Side-chain swaps in a nanobody directed at a phage head-tail adaptor

The target was a putative SPP1-family phage head-tail adaptor from Rhizobiaceae, possibly a single domain of it: MRTDTIDPGRMTARMELERPVDTPDGQGGISRAFVSAGALWTLIEPRVALITERAGEKIEHLEHDVWIRHRTDVSVGMRFRKGARLLAILSAFDPDESRRYLVCRCRETLR

The starting nanobody, numbered sequentially along its chain, was: DVQLQASGGGSVQAGGSLRLSCVASQNVSSFIWIGWYRQVPGSQRERVALIFEELIYYAGSVEGRFTISRDNAKNSIYLQMNNLKPEDSAVYYCRAFVDNWYWGQGTQVTVSS

Modelled complex:
Amino acid sequence: MRTDTIDPGRMTARMELERPVDTPDGQGGISRAFVSAGALWTLIEPRVALITERAGEKIEHLEHDVWIRHRTDVSVGMRFRKGARLLAILSAFDPDESRRYLVCRCRETLR
Amino acid sequence: DVQLQASGGGSVQAGGSLRLSCVASQNVSSFIWIGWYRQVPGSQRERVALIFEELIYYAGSVEGRFTISRDNAKNSIYLQMNNLKPEDSAVYYCRAFVDNWYWGQGTQVTVSS
């Protein structure tokens, strides 16, 4: 049974999971791109808005806990995407250790 | 629009029990996500317990001591808190998702040693 064909129950947002791919840029650094790891159903649980400063500029971040069905291929550095909306995965854990769900702590940067 | 009113907080000695109630303005049987959060001043709100589909989740610090339940006939969500500890002192908030996310107003729980 494929996860993208399972009745999501109460999960309401369809998003693309993306994996980072780093390649050398020819100048001693890396170039990061993202490739799809498939679409999935999510439930986005908003948590908090944070404001940080970098080089004198205020940057607003939203933090979300994103609930998905359990899977083994989710890690820090991946992200969820829906159009222009990007949710970077900062950590992931199985909330009750039953292998039914993952909770992905995510950050979304706003302008 | 959904309104949530939490109550049942109070002061209790360590080892005691309290039962929090959250009464909803709409039928709780339609709620996709129901839960309780708590907040100590200066900290972010912490997820304590929730019901989501067949999942009943508890934070590790409260597992075995707290029980979340839903009573559809009374449009209520409960948090039974047993064997309370001073570190459980916080403002407790109920939260629900139906068509959007809604917070209840907080109710204070104070556990003295």
């Amino acid at each position: 049974m494929r996860t993208d064909t399972i009745d999501p129950g109460r999960m309401t947002a369809r998003m693309e999971l993306e994996r980072p791919v780093d390649t050398p840029d020819g100048q001693g650094g890396i170039s990061r791109a993202f490739v799809s790891a498939g679409a999935l159903w999510t439930l986005i649980e908003p948590r908090v808005a944070l404001i940080t400063e970098r080089a004198g500029e205020k940057i607003e971040h939203l933090e979300h806990d994103v609930w998905i069905r359990h899977r083994t291929d989710v890690s820090v550095g991946m992200r969820f995407r829906k159009g222009a909306r990007l949710l970077a995965i900062l950590s992931a854990f199985d909330p009750d250790e039953s292998r039914r769900y993952l909770v992905c702590r995510c950050r979304e940067t706003l302008r | 629009d959904v309104q949530l009113q939490a109550s049942g907080g109070g002061s209790v000695q360590a080892g005691g029990s309290l039962r929090l109630s959250c009464v909803a303005s709409q039928n709780v049987s339609s709620f996709i996500w129901i839960g309780w959060y708590r907040q100590v001043p200066g900290s972010q709100r912490e997820r304590v317990a929730l019901i989501f589909e067949e999942l009943i989740y508890y934070a590790g610090s409260v597992e075995g001591r707290f029980t979340i339940s839903r009573d559809n006939a009374k449009n209520s969500i409960y948090l039974q808190m047993n064997n309370l500890k001073p570190e459980d002192s916080a403002v407790y908030y109920c939260r629900a998702f139906v068509d959007n996310w809604y917070w209840g107003q907080g109710t204070q729980v104070t556990v003295s040693s």

All structures and binding outcomes described here were predicted by computation, and none was measured.

The first variant changed binder Phe31 to Tyr, Ile32 to Thr and Phe52 to Tyr. The two CDR1 residues had contacted target Arg10, Phe31 through a backbone hydrogen bond, while Phe52 in CDR2 had rested against target Met11, Leu43, Trp67 and Tyr101. Our model suggested that the swaps severely hindered recognition of the target. No reliable pose emerged, and the starting design remained the parent sequence. A hydroxyl may have suited the largely nonpolar surroundings of position 52 poorly, although that swap was not isolated.

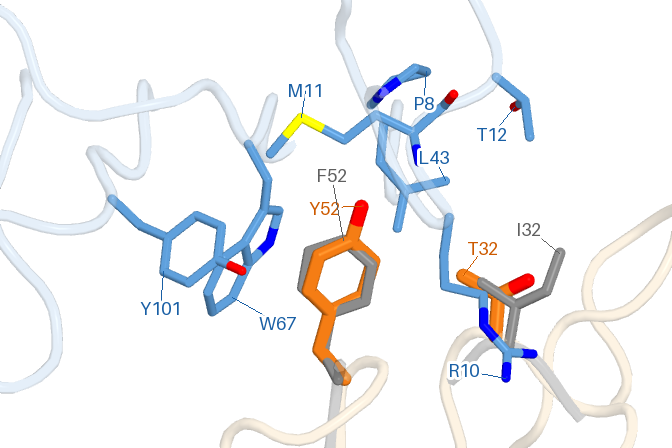
Phe52 to Tyr and Ile32 to Thr, overlaid on the earlier pose near target Arg10, Leu43 and Trp67, with old side chains gray, new ones orange and target residues blue. Each close-up shows one of several predicted models, with close polar atoms joined by dashes; a bond that most other predictions lack is treated as absent in the text.

The next variant changed Trp33 to Phe, Phe52 to Leu and Tyr57 to His. Trp33 had lain against target Leu43, Glu45 and Trp67, Phe52 against the neighboring patch, and Tyr57 against target Pro95. With the parent sequence as the baseline, predicted affinity rose, and all three swaps were carried forward. Phe33 kept target Leu43 and Trp67, Leu52 kept Trp67 and Tyr101, and His57 added a hydrogen bond to the backbone of Pro95. Smaller hydrophobic groups may have fitted more comfortably around Trp67, or the new bond may have helped.

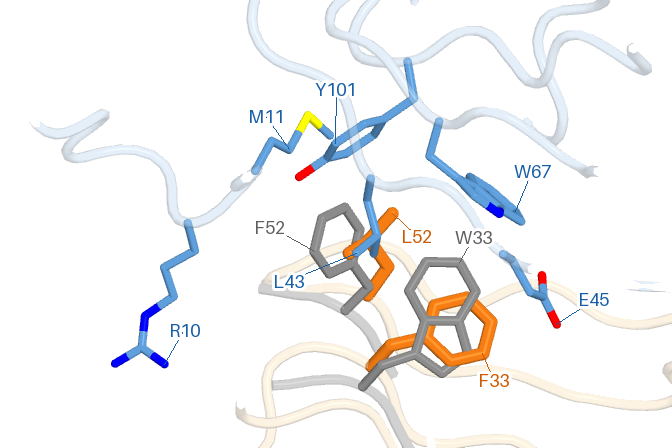
Phe52 to Leu and Trp33 to Phe beside target Leu43, Glu45, Trp67 and Tyr101.

Ile32 to Leu was then paired with Asp99 to Gly in CDR3. Neither old residue held a stable contact with the target in this parent sequence. The variant was predicted to bind better, and both swaps were retained. Leu32 settled against target Gly9, Arg10, Met11 and Leu43, whereas Gly99 made no lasting contact. Leucine's different branching plausibly helped it reach this surface, but an indirect contribution from glycine could not be excluded.

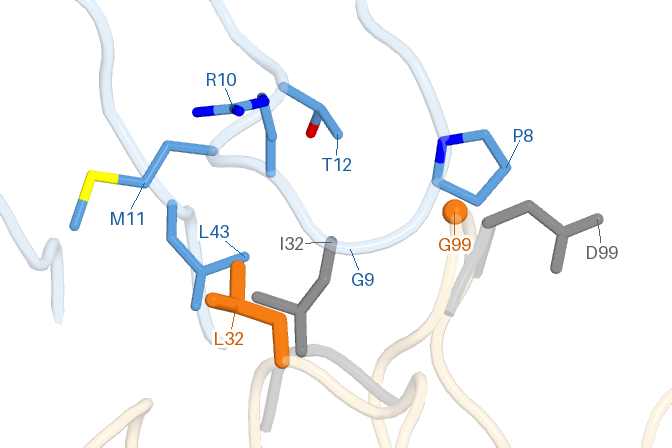
Ile32 to Leu and Asp99 to Gly near target Gly9, Arg10, Met11 and Leu43.

Leu55 in CDR2, which had touched target Trp67, Pro95, Asp96 and Tyr101, was swapped to Tyr. The model returned improved binding, and the swap entered the parent sequence. Tyr55 hydrogen-bonded to target Asp96 and lay against Asp96, Arg100 and Tyr101. Elsewhere, binder His57 reached target Asp96, and binder Arg95 came close to the like-charged target Arg47. Tyrosine probably suited this partly polar loop by supplying both a broad ring and a hydrogen-bond donor.

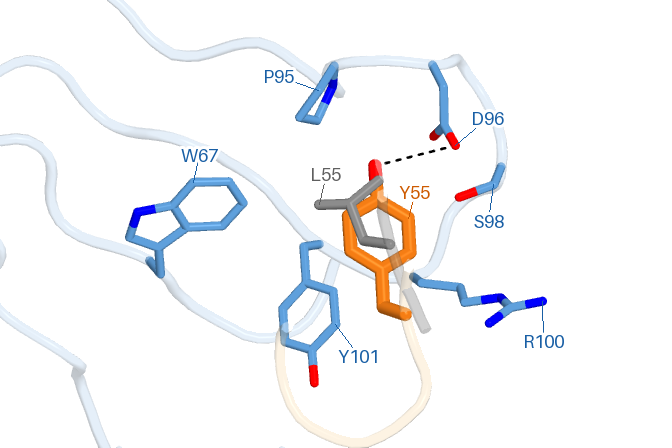
Leu55 to Tyr among target Trp67, Asp96, Arg100 and Tyr101.

Phe31 to Met, Tyr55 to His and Trp101 to Phe were made together. Phe31 had only grazed target Arg10, and Tyr55 had bonded to Asp96. Binder Trp101 had covered the target strand from Leu43 to Pro46, with a hydrogen bond to the backbone of Ile44. Our model suggested that this combination hindered recognition, and it was set aside. Met31 held no contact, His55 bonded to target Arg100 instead of Asp96, and Phe101, lacking the indole NH, lost Ile44. New contacts, including a bond from binder His57 to target Asp96, apparently did not compensate.

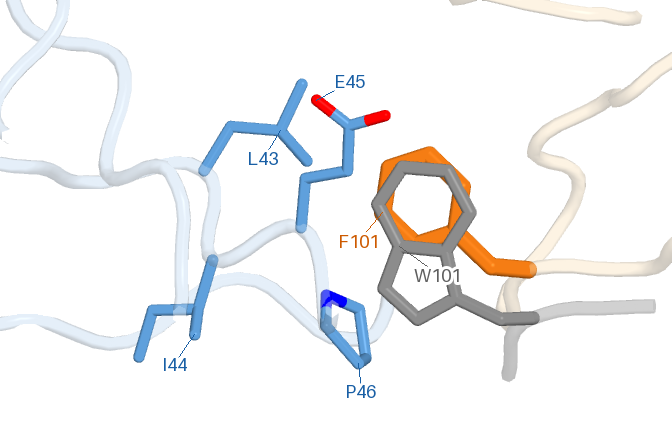
Trp101 to Phe against target Leu43, Ile44, Glu45 and Pro46.

Another variant combined Tyr55 to Lys with Phe97 to Trp. Tyr55 had engaged target Asp96, Arg100 and Tyr101, and Phe97 in CDR3 had leaned on target Met11 and Leu43. Relative to the parent sequence, computed affinity fell steeply, so neither swap was kept. The model could not place the binder with confidence. Lysine may have been repelled by target Arg100, or tryptophan may have been too bulky.

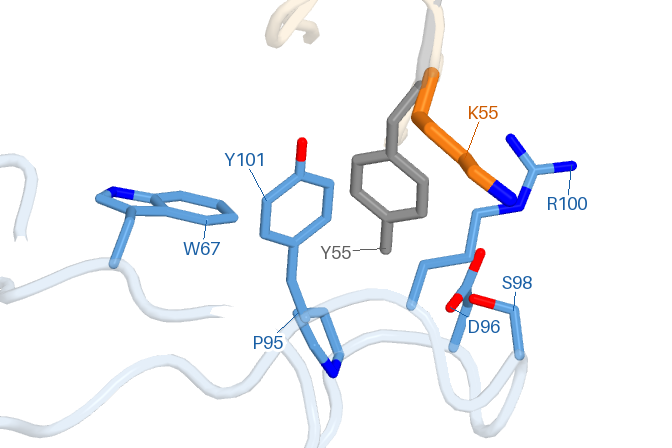
Tyr55 to Lys, overlaid on the earlier pose near target Asp96, Arg100 and Tyr101.

Tyr55 to Asp, made alone, replaced the same ring and its bond to target Asp96 with a short acidic group. This variant was expected to bind worse, and tyrosine stayed. Asp55 formed a salt bridge with target Arg100 and still touched Tyr101, but lost Asp96. Binder His57 gained a bond to target Asp96 while giving up its packing on Pro95. The salt bridge seemed a poor exchange for the ring and hydroxyl, perhaps partly because it brought a negative charge near Asp96.

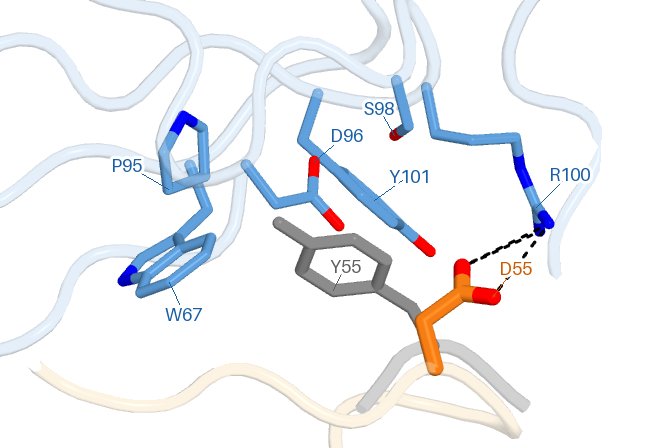
Tyr55 to Asp near target Asp96, Arg100 and Tyr101.

Ile34 in CDR1, which had no stable contact with the target, was shortened to Val. The model returned essentially unaltered binding, and the parent sequence was kept. Val34 also stayed clear of the target, consistent with a conservative swap outside the interface.

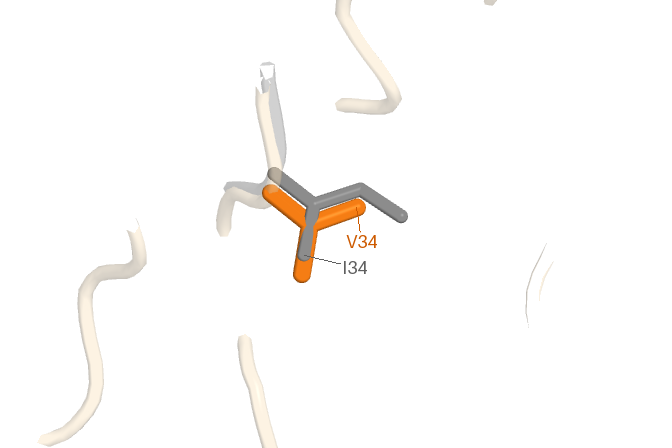
Ile34 to Val, with no target residue near enough to be drawn.

Phe31 to Lys replaced a ring that had only brushed target Arg10. Our model suggested that the swap hindered recognition, and it was dropped. Lys31 found no steady partner, and neighboring Leu32 lost its contact with target Arg10. A positive charge near that arginine may have displaced this part of CDR1.

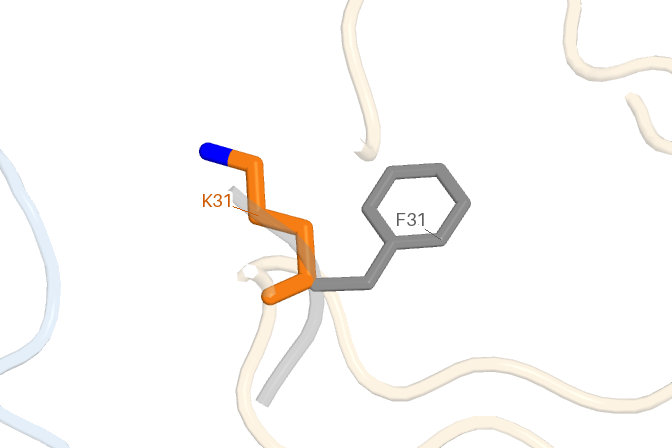
Phe31 to Lys, with no target residue within drawing range.

Ser30 to Trp, Leu32 to Arg and Glu53 to Val followed. Ser30 had skimmed target Arg10, Leu32 had rested on Arg10 and Leu43, and Glu53 had hydrogen-bonded to target Tyr101. Against the parent sequence, predicted affinity dropped sharply, and the variant was discarded. The binder adopted a different pose, with Trp30 out of steady contact and Val53 just touching target Arg47. Arg32 bonded to the backbone of target Pro46 and Arg47, close to the latter's positive charge. Losing a hydrophobic contact and a polar anchor together may have undone the original arrangement.

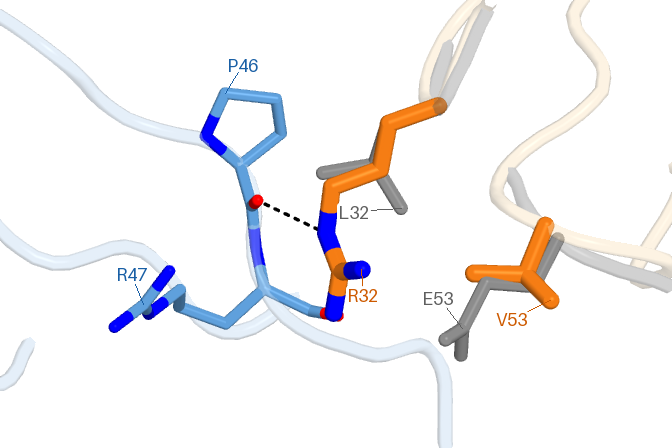
Leu32 to Arg and Glu53 to Val near target Pro46 and Arg47, with the old binder overlaid on the new pose.

Ser30 to Pro was combined with Tyr55 to Phe and Phe97 to Asp. The old residues had met the target at Arg10 (lightly), around Asp96, and at Met11 and Leu43, respectively. The variant was predicted to bind far worse and was not retained. No dependable pose was found. Possible causes included a constrained CDR1 backbone, the missing hydroxyl at position 55, and a charge placed against nonpolar target residues.

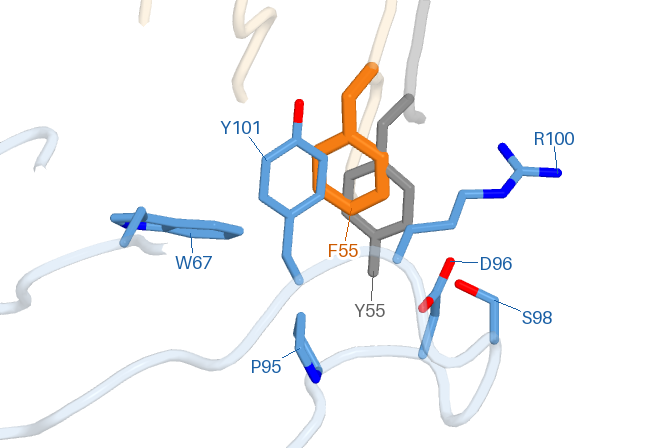
Tyr55 to Phe near target Asp96, Arg100 and Tyr101.

Phe31 to Met, Glu54 to Asp and Gly99 to Asp altered three marginal positions. Phe31 had grazed target Arg10, Glu54 target Arg100, and Gly99 target Arg10 and Met11. Modelled binding was about the same, and the parent sequence stood. Asp54 gained a salt bridge with target Arg100, Met31 still brushed Arg10, and Asp99 held no contact. The bridge may have been worth little, or been offset by the other swaps.

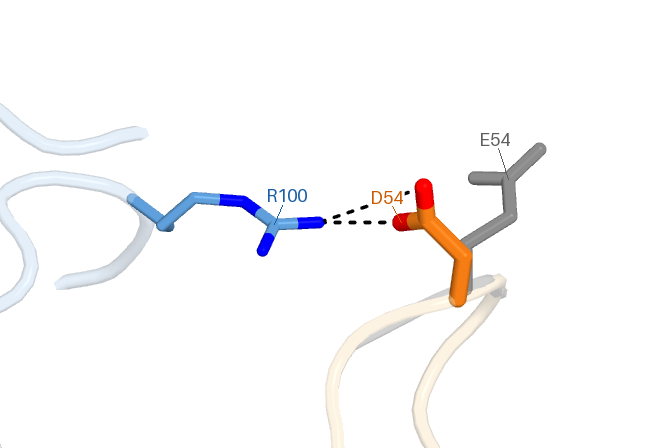
Glu54 to Asp beside target Arg100.

Phe31 to Lys was next paired with Trp101 to His, replacing the light contact with target Arg10 and the indole that spanned target Leu43 to Pro46. Our model suggested that recognition was severely hindered, and both swaps were rejected. The complex had no trustworthy pose. Because Lys31 alone had cost less, the smaller, more polar ring at binder position 101 probably added to the loss.

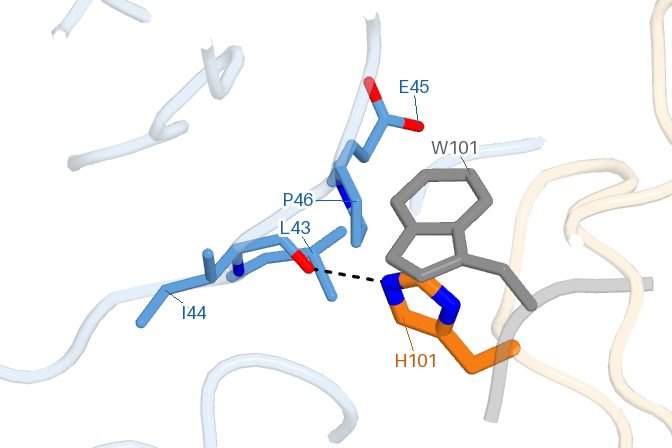
Trp101 to His near target Leu43, Ile44, Glu45 and Pro46.

Leu52 to Ile was made together with Gly99 to Ile. Leu52 had sat against target Trp67 and Tyr101, while Gly99 had barely reached Arg10 and Met11. From the parent baseline, predicted affinity fell greatly, and the pair was abandoned. No convincing pose remained. Isoleucine, branched close to the backbone, could have fitted badly at position 52 or crowded CDR3 at position 99.

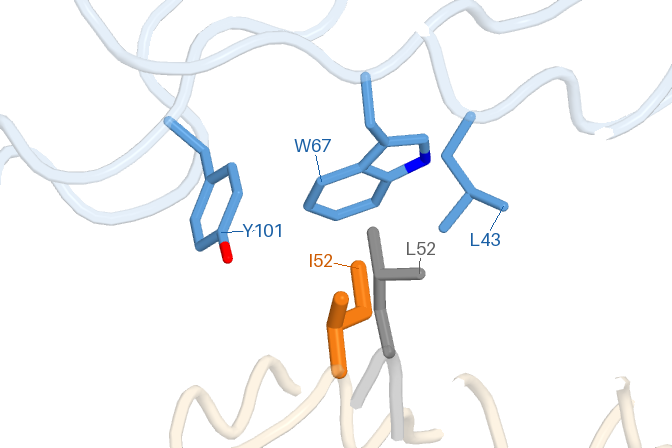
Leu52 to Ile near target Leu43, Trp67 and Tyr101.

Ile34 to Val, Glu54 to Asp and His57 to Asn were then combined. Ile34 had made no stable contact, Glu54 had grazed target Arg100, and His57 had bonded to the backbone of target Pro95 while resting on Pro95 and Asp96. The variant was expected to bind better, and it became the parent sequence. Asp54 again formed a salt bridge with target Arg100, Val34 stayed out of contact, and Asn57 only brushed Pro95 and Asp96. The contacts did not fully explain the gain, since a hydrogen bond was lost and the same bridge had appeared earlier without net benefit.

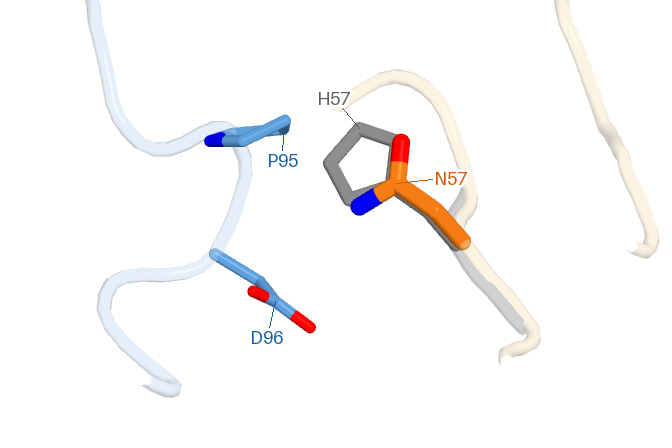
His57 to Asn beside target Pro95 and Asp96.

Leu52 to Trp enlarged the side chain that lay against target Trp67 and Tyr101. The model returned greatly impaired binding, so leucine remained. The binder could no longer be positioned reliably. As the swap was made alone, the likeliest reading was that this site lacked room for an indole.

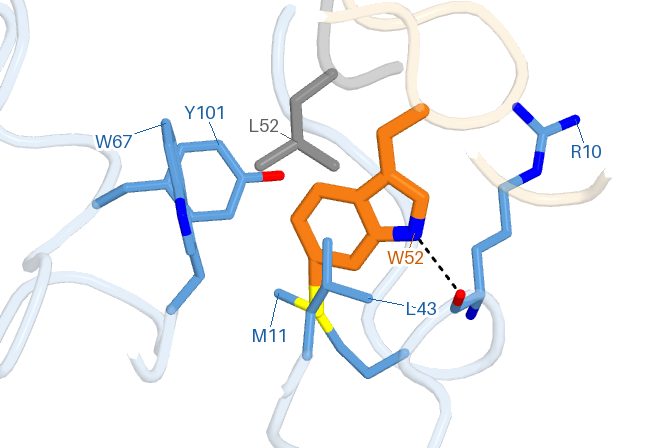
Leu52 to Trp near target Met11, Leu43, Trp67 and Tyr101.

Phe33 to Leu, Glu53 to Asp and Asp54 to Tyr were introduced together. Phe33 had covered target Leu43 and Trp67, Glu53 had formed a salt bridge with Arg69 and a hydrogen bond with Tyr101, and Asp54 had paired with Arg100. Our model suggested that the swaps strongly hindered recognition, and they were not kept. Leu33 only grazed target Leu43, Asp53 and Tyr54 held no contacts, and binder Phe97 lost target Met11. The shorter side chains at 33 and 53 probably fell short of their partners, while tyrosine could not supply the charge at 54.

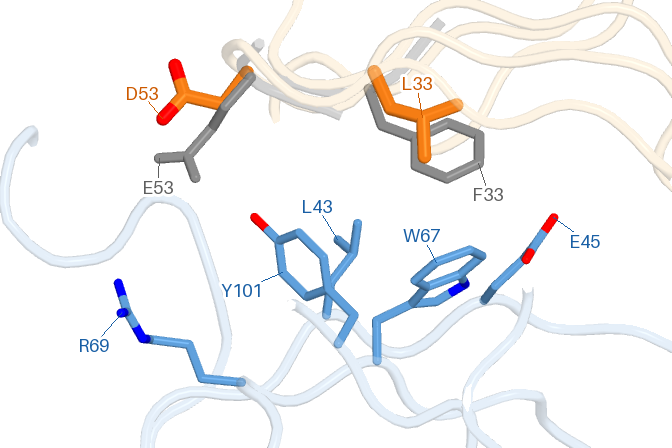
Glu53 to Asp and Phe33 to Leu near target Leu43, Trp67, Arg69 and Tyr101.

The best design overall carried Leu32, Phe33, Val34, Leu52, Asp54, Tyr55, Asn57 and Gly99. It had a confidently modelled interface and was predicted to bind far better than the starting nanobody. Its sequence was: DVQLQASGGGSVQAGGSLRLSCVASQNVSSFLFVGWYRQVPGSQRERVALILEDYINYAGSVEGRFTISRDNAKNSIYLQMNNLKPEDSAVYYCRAFVGNWYWGQGTQVTVSS

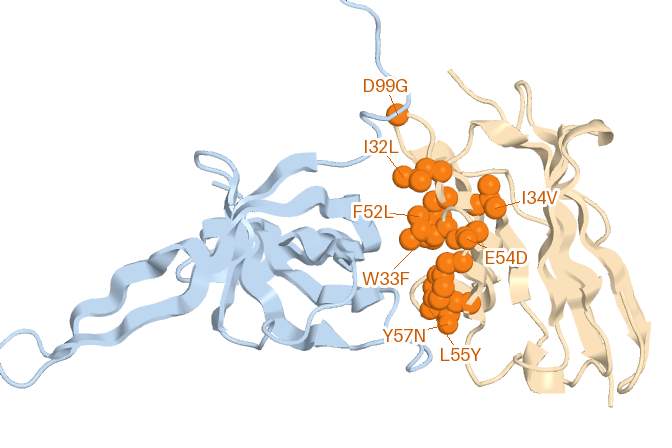
The final complex, with the target pale blue, the binder pale orange and side chains that differ from the start as orange spheres.

Taken together, the predictions favored a hydrophobic core over target Leu43, Trp67 and Tyr101, formed by binder Leu32, Phe33, Leu50, Leu52 and Phe97. They also favored tryptophan at binder position 101, covering the target strand and bonding to the backbone of Ile44. Binder Tyr37, Arg47 and Arg95 engaged target Glu45 but were never varied, so their importance remained untested. In CDR2, the preferred arrangement was glutamate at 53 reaching target Arg69 and Tyr101, aspartate at 54 facing Arg100, and tyrosine at 55 bonding to Asp96.

The clearest things to avoid, each shown by a single swap, were tryptophan at binder position 52, aspartate at 55 and lysine at 31. On the weaker evidence of combined swaps, the predictions also disfavored smaller rings at 101, shorter side chains at 53, and charged residues at 32 or 97.